# Minibinder variants against a PemK-like toxin

One leucine on a target helix stood out at this site, ringed by hydrophobic side chains from the starting 68-residue minibinder. The target was a PemK-like, MazF-like toxin of a type II toxin-antitoxin system from Actinomycetes. All structures and binding changes were computed, not measured.

Target sequence: MPPKTNTDPVEGDVYRTSPDTSASGDVHGENKRICGVVELTRRSVLTLTRTTRPEKHARKLESAKNKQMGLTKAAWWTDVNQRPLSRSWLADPDRVEYLGRLPEPESTQLAEFWQMSKMLGRTNL

Starting binder: MTDKELIEGIVKEAEKSAKKYGLDLKAVKKALKEEGYSKEALIFMYNTLRAGGKNADMLLRYLASFRN

Modelled complex:
């Protein structure tokens, strides 16, 4: 079973979190999001959001149900609405729940999906 | 090359691998026309597919995300 917190993630780790307002400026912090890690920096991670209602303009990568991670519906990873999360934010169990690591091949597909979105210039939001 | 010519070229190159990667070529073409890709992005996609290899495989898996 995954630990309740994980402050040393790798690509493919998934969290349920409110937005980290210190990193994003987002004022809609009461709505929790499912976020998958796609990049690591020294002080933060960059995540993509998993949603059942992707924006019309977003590219979408299919994301299967995963009962063990509490992902009870099929959904999509999108290449918009990136959410940086500070590593200190990940340590706050009141705001962040670690859900576990995406199984392969989805973990690799997510990382590649993000890298290609960056290479094509779609990440300027 | 014009954007139209680039898009047609990208689709033609992707067609070679459409079965392997499960591509929806109509969705790919539509997305390339409508989603505001720069000429530079279209050139990159075209050249990458022609070159083949690991980057082409990554691009093909990305193009597989283009569905209606």
């Amino acid at each position: 079973m995954p630990p309740k917190t994980n402050t040393d993630p790798v690509e493919g780790d998934v969290y349920r979190t409110s937005p980290d307002t210190s990193a994003s400026g987002d004022v809609h912090g009461e709505n929790k999001r499912i976020c998958g890690v796609v990049e690591l920096t020294r002080r933060s991670v960059l995540t993509l959001t998993r949603t059942t209602r992707p924006e019309k303009h977003a590219r979408k990568l299919e994301s299967a149900k995963n009962k063990q991670m509490g992902l009870t519906k099929a959904a999509w990873w999108t290449d918009v609405n990136q959410r940086p999360l500070s590593r200190s934010w990940l340590a706050d169990p009141d705001r962040v729940e670690y859900l576990g690591r995406l199984p392969e091949p989805e973990s690799t597909q997510l990382a590649e999906f993000w890298q290609m979105s960056k290479m094509l210039g779609r990440t300027n939001l | 090359m014009t954007d139209k010519e680039l898009i047609e070229g990208i689709v033609k190159e992707a067609e070679k691998s459409a079965k392997k990667y499960g591509l929806d070529l109509k969705a790919v073409k539509k997305a390339l026309k409508e989603e505001g890709y720069s000429k530079e992005a279209l050139i990159f996609m075209y050249n990458t597919l022609r070159a083949g290899g690991k980057n082409a495989d990554m691009l093909l898996r990305y193009l597989a995300s283009f569905r209606n």

Binder Y37 and helix 3 residues A41, F44 and M45 gathered around that leucine, L120. Binder helix 4 covered target M116, while binder E35 and R61 formed salt bridges with target R59 and E112, respectively. Each round mutated the incumbent, the best binder so far.

## 1. A51K/S65T

A51K/S65T made predicted binding much stronger and became the incumbent. Position 51, in helix 3, had no lasting target contact before or after. In helix 4, serine had grazed target K60 and F113, whereas threonine, with its extra methyl group, grazed K60 and L61. These faint contacts did not explain the gain.

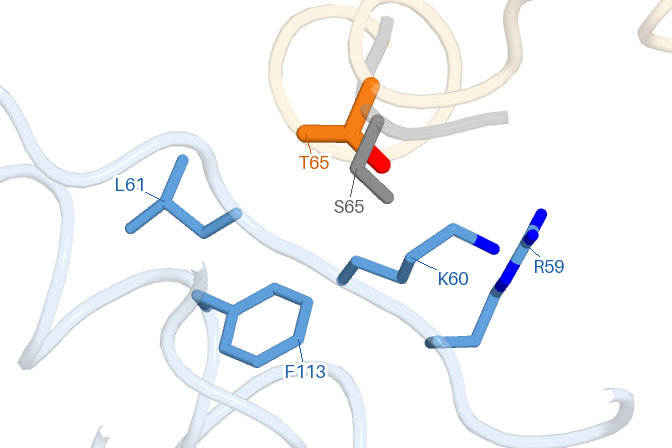
S65T near target K60, L61 and F113, with the old side chain gray, the new one orange and target residues blue. Only one of the repeated predictions is pictured each time, with dashes for its possible hydrogen bonds; the description keeps to bonds found in a majority of the models.

## 2. L59F/Y62F

L59F/Y62F greatly reduced predicted binding and was dropped. Both helix 4 residues had rested against target M116, with Y62 also covering target F113 and L120. The variant could not be placed reliably; added bulk at 59 or the missing hydroxyl at 62 may have been responsible.

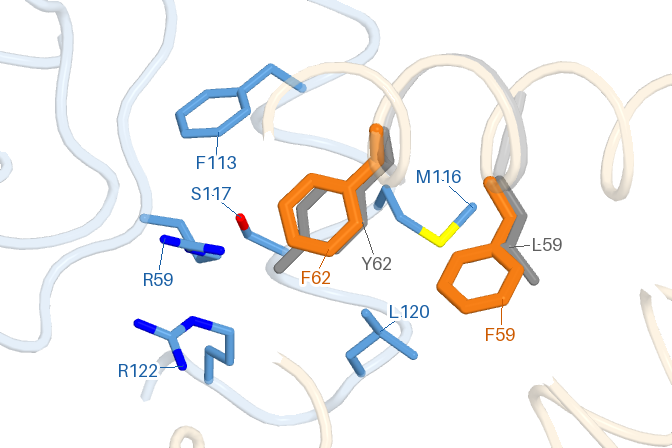
L59F/Y62F overlaid on the earlier pose, with target F113, M116 and L120.

## 3. E35L/R61K

E35L/R61K gave a far poorer predicted binder. In helix 2, leucine replaced the salt bridge to target R59 with a glancing contact, while helix 4's K61 still paired with target E112. Binder Y62 gained a hydrogen bond to target R59, and binder Y37 lost target R122. Neither mutation could be blamed alone.

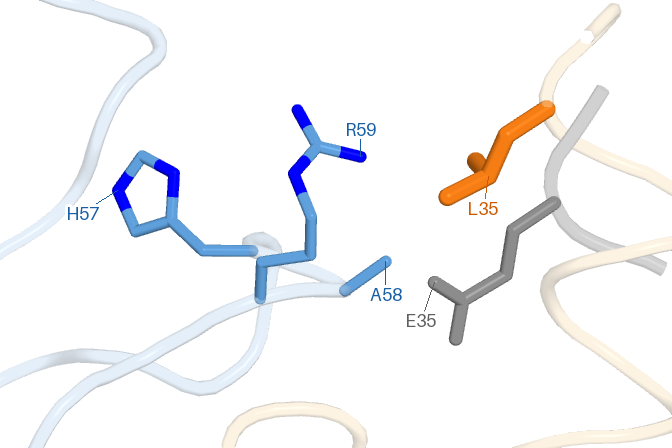
E35L beside target H57, A58 and R59.

## 4. R61K/F66I

R61K/F66I left predicted binding essentially unchanged, so the incumbent stayed. Lysine preserved the positive charge opposite target E112, and isoleucine at loop position 66 leaned on target R59 as phenylalanine had. Binder Y62 gained contacts with target S117 and R122, perhaps offset by binder D57 approaching the similarly charged E112.

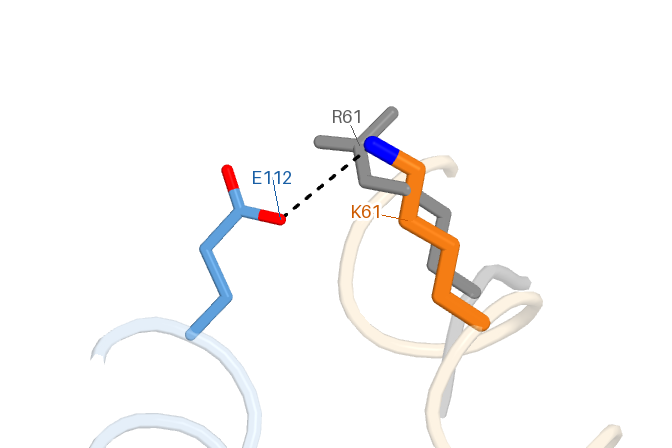
R61K opposite target E112.

## 5. M45W/T65Y

With M45W/T65Y, predicted binding was much weaker. M45 had nestled against target L120, and T65 had brushed target K60 and L61. No dependable complex emerged, possibly because one or both large rings crowded the interface.

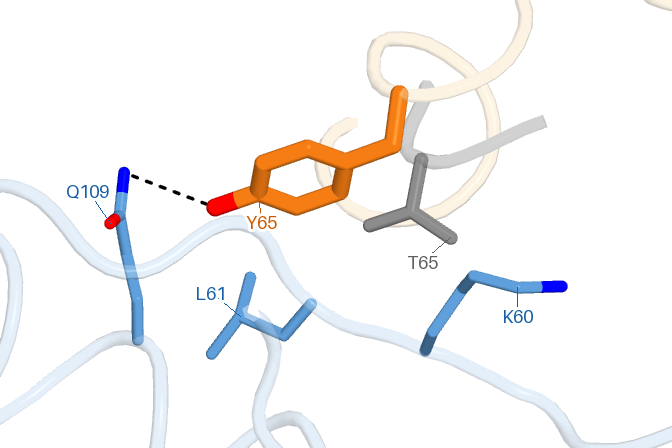
T65Y near target K60, L61 and Q109.

## 6. Y62L/R67Q

Y62L/R67Q was predicted to impair binding severely. It removed the aromatic ring lying across target F113, M116 and L120, along with the charge that paired loop residue R67 with target E62. Either loss could have mattered, and the new arrangement was uncertain.

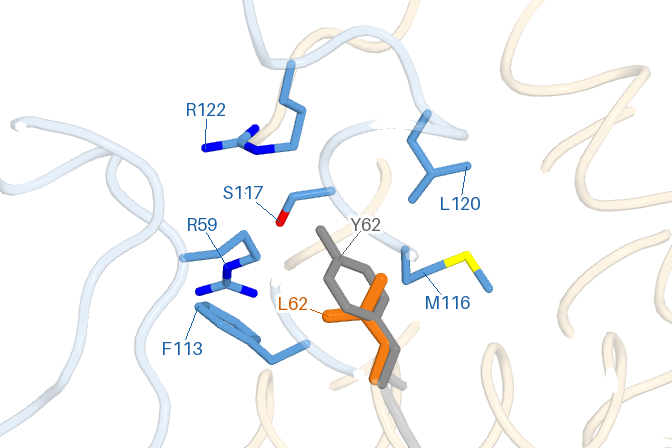
Y62L superimposed on the earlier pose, with target F113, M116 and L120.

## 7. M58R/F66W

M58R/F66W reduced predicted binding. Helix 4's methionine had spanned target E112, Q115 and M116; arginine kept only M116 and formed no salt bridge with E112. Tryptophan stayed against target R59. New contacts elsewhere, including a salt bridge from binder E35 to target R122, apparently did not compensate.

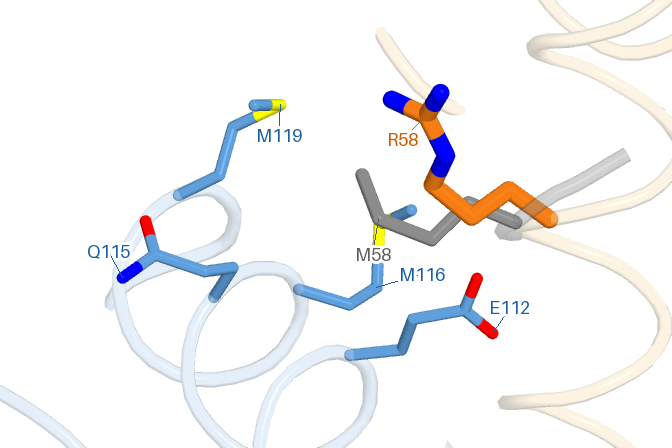
M58R with target E112, Q115, M116 and M119.

## 8. A31E/Y62E

The A31E/Y62E variant was far less likely to bind, by the model. A31, in helix 2, had only skimmed target R59, while Y62 had covered the target's hydrophobic patch. No trustworthy placement resulted. Burying a carboxylate against target F113, M116 and L120 would plausibly be costly.

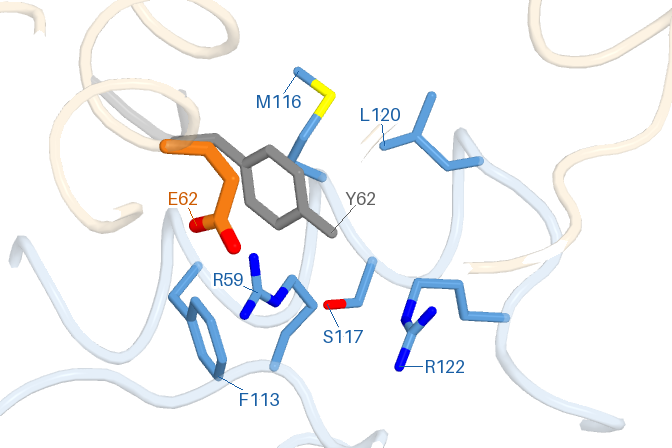
Y62E laid over the earlier pose, with target F113, M116 and L120.

## 9. M58Y/R67N

M58Y/R67N made predicted binding much weaker. A rigid ring replaced the flexible methionine along target E112, Q115 and M116, and neutral asparagine could not keep the salt bridge to target E62. Without a reliable structure, the cause remained open.

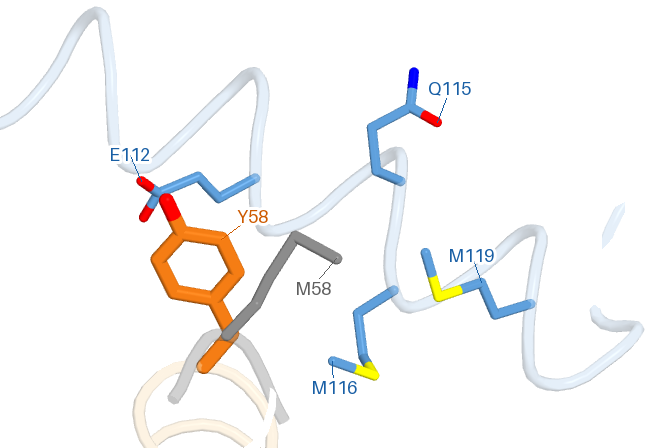
M58Y beside target E112, Q115 and M116.

## 10. E35Y/N55F

E35Y/N55F produced a poorer predicted binder. Tyrosine lay against target A58 and R59 but gave up the salt bridge. In helix 4, N55 had grazed target M116 and M119, and phenylalanine settled onto M119. Binder Y37 lost target R122. More nonpolar contact was evidently not sufficient.

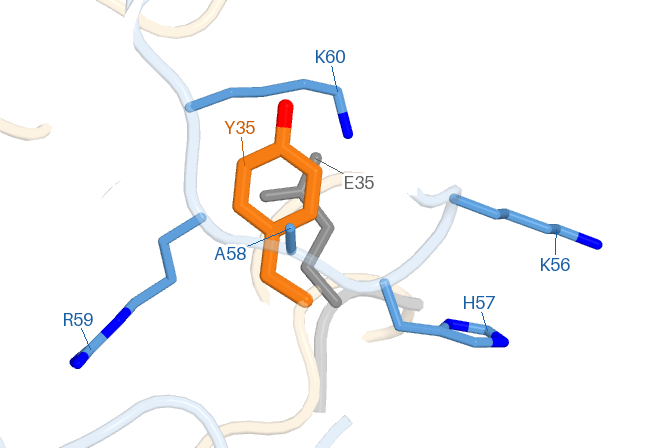
E35Y near target A58 and R59, with the old binder overlaid on the new pose.

## 11. Y62I/T65Y

After Y62I/T65Y, predicted binding was sharply reduced. The binder's position became uncertain. Branched isoleucine probably could not reproduce tyrosine's broad coverage of target F113, M116 and L120, and tyrosine at 65 may have fitted poorly beside target K60 and L61.

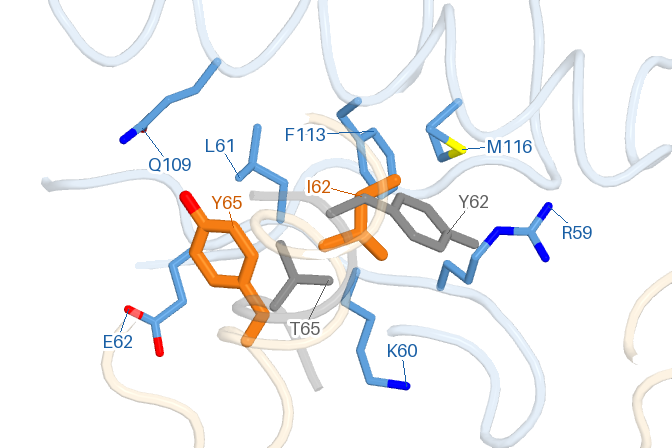
Y62I/T65Y with target K60, L61, F113 and M116.

## 12. E35L/N55L

E35L/N55L improved predicted binding, and both mutations were carried forward. L35 traded the salt bridge for light contacts with target A58, R59, T123 and L125. L55 sat against target M119, which asparagine had only brushed. Binder T65 closed onto target L61, while binder Y37 lost target R122. Since E35L had also appeared in round 3, a hydrophobic match between L55 and target M119 was a plausible explanation, though never tested alone.

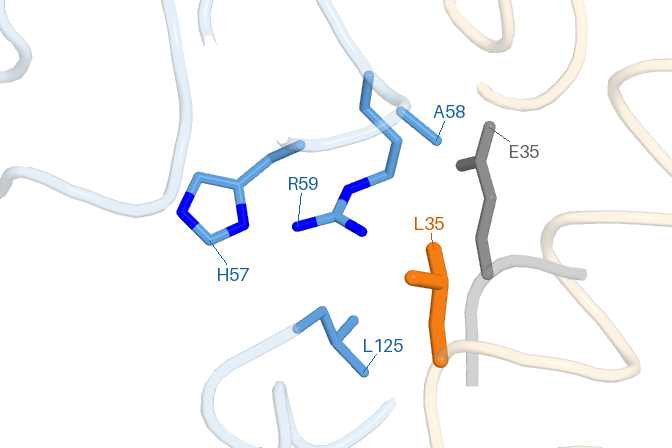
E35L with target A58, R59 and L125.

## 13. R61S/F66W

R61S/F66W was a much poorer predicted binder than the new incumbent. Short, neutral serine lost the salt bridge to target E112, and the ring at 66 shifted from target R59 to A58. Binder K54 paired with E112 instead, but binder A41 parted from target L120, suggesting a disturbed hydrophobic center.

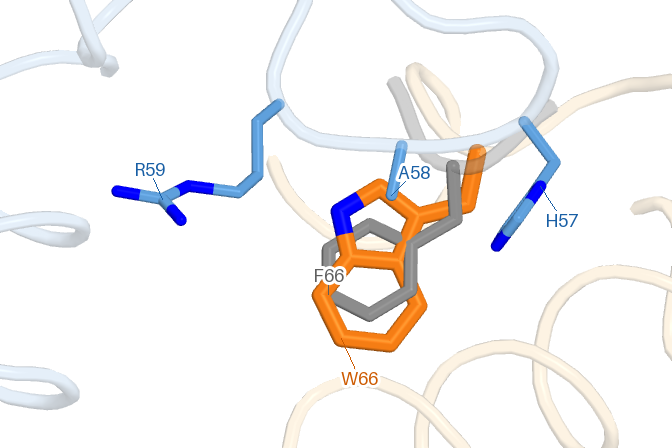
F66W beside target H57, A58 and R59.

## 14. Y62R/F66Y

Y62R/F66Y was predicted to impair binding greatly. In the incumbent, Y62 hydrogen-bonded to target R59 and D79 and pressed against R59, F113, M116, S117 and L120, while binder F66 flanked R59. The variant had no convincing placement; arginine was probably ill suited to a site combining hydrophobic surface with a positive charge.

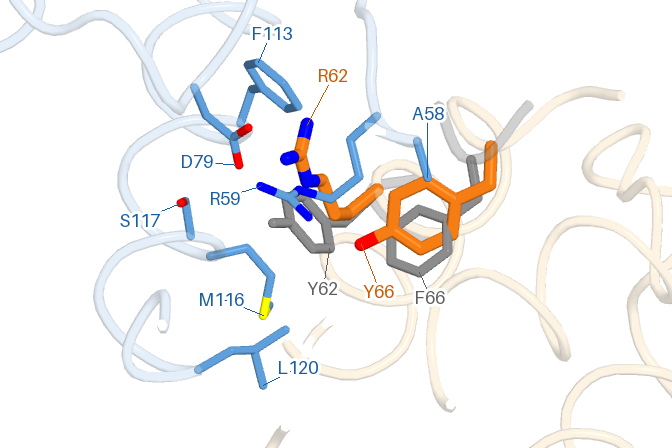
Y62R/F66Y overlaid on the earlier pose, with target R59, D79, F113 and M116.

## 15. M58F/T65S

M58F/T65S left predicted binding far weaker. M58 had followed target E112, Q115 and M116, and T65 now fitted against target K60, L61 and F113, with a backbone hydrogen bond to K60. New contacts could not be assigned, but a ring at 58 again seemed a possible misfit.

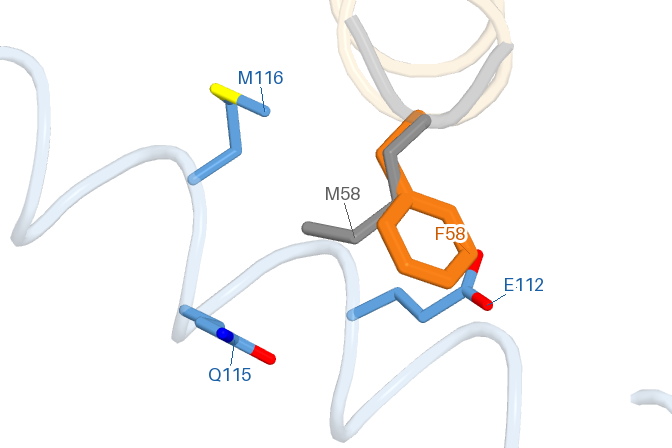
M58F superimposed on the earlier pose, with target E112, Q115 and M116.

## 16. L59Y/T65E

By the model, L59Y/T65E was much less likely to bind. Tyrosine enlarged the side chain facing target M116, and glutamate introduced charge where threonine had met target L61 and F113. Either might have disrupted the fit, but no reliable complex was available to show it.

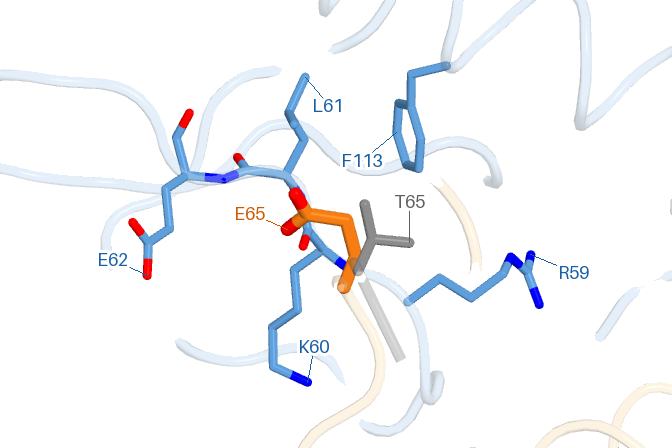
T65E laid over the earlier pose, with target K60, L61 and F113.

## 17. A41M/L55G

A41M/L55G strongly reduced predicted binding. Small A41 had sat against target L120, perhaps leaving no room for methionine. Glycine removed the side chain that met target M119 and may have loosened helix 4. The resulting geometry was unresolved.

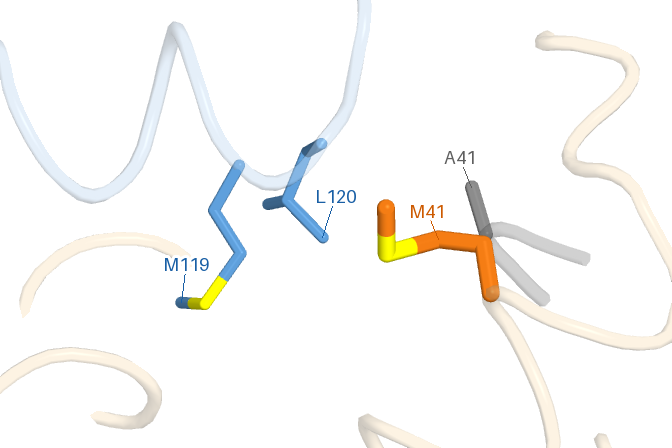
A41M near target M119 and L120.

## 18. T65S/R67K

With T65S/R67K, predicted binding was weaker. Serine merely brushed target K60 and L61, losing F113 and the backbone hydrogen bond, which suggested that threonine's methyl group helped seat this segment. K67 leaned on target E62 but lacked arginine's backbone hydrogen bond to target A58.

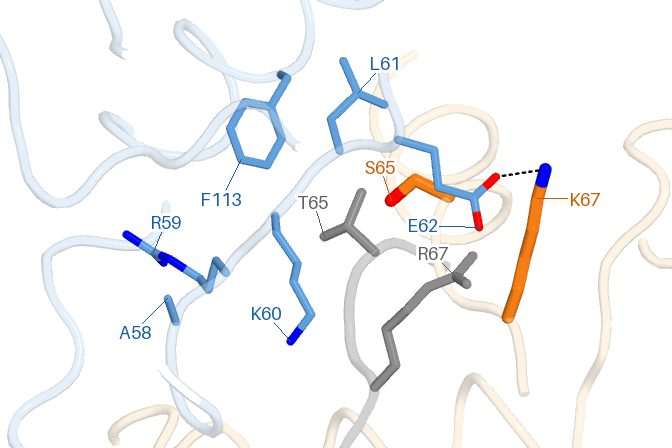
T65S/R67K with target A58, K60, L61, E62 and F113.

## 19. T65W/R67K

T65W/R67K gave a poorer predicted binder. Tryptophan reached target L61, Q109, E112 and F113 but lost the backbone hydrogen bond to K60, and binder K67 made no lasting contact. The broader surface apparently did not make up for losing both backbone links.

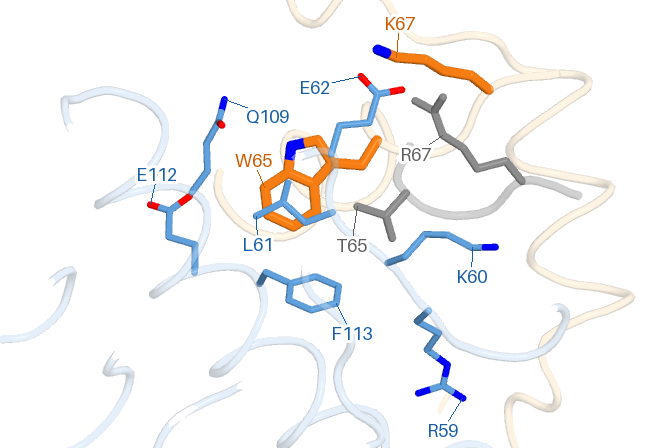
T65W/R67K with target K60, L61, Q109, E112 and F113.

## The best design

The best design came from round 12 and carried E35L/A51K/N55L/S65T. Its predicted binding was much stronger than that of the starting binder, and its interface was modelled with confidence.

Final binder: MTDKELIEGIVKEAEKSAKKYGLDLKAVKKALKELGYSKEALIFMYNTLRKGGKLADMLLRYLATFRN

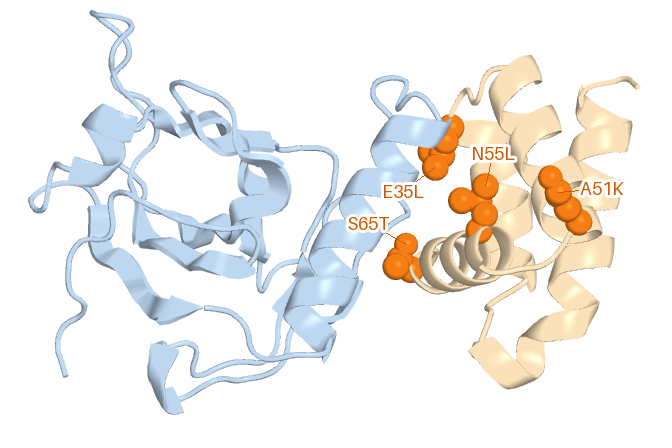
The final complex, with the target pale blue, the binder pale orange and side chains differing from the start as orange spheres.

## What the predictions favored

The predictions favored hydrophobic cover for the target helix: binder Y37, A41, F44 and M45 around target L120, leucine at binder 55 against target M119, and non-aromatic binder M58 and L59 against target M116. Tyrosine at binder 62 linked that helix to the target's loops, combining a broad ring with hydrogen bonds to R59 and D79. Every variant replacing it fared far worse, although each carried a second mutation.

At the binder's edges, the favored pattern was a positive residue at 61 facing target E112, threonine at 65, and backbone hydrogen bonds from 65 and 67 to target K60 and A58. Position 66 appeared to accept phenylalanine or isoleucine, and the salt bridge from 35 was dispensable. As far as paired mutations could show, the things to avoid were rings at 58 and 59, extra bulk at 41, 45, 65 and 66, glycine at 55, and charge at 62 or 65.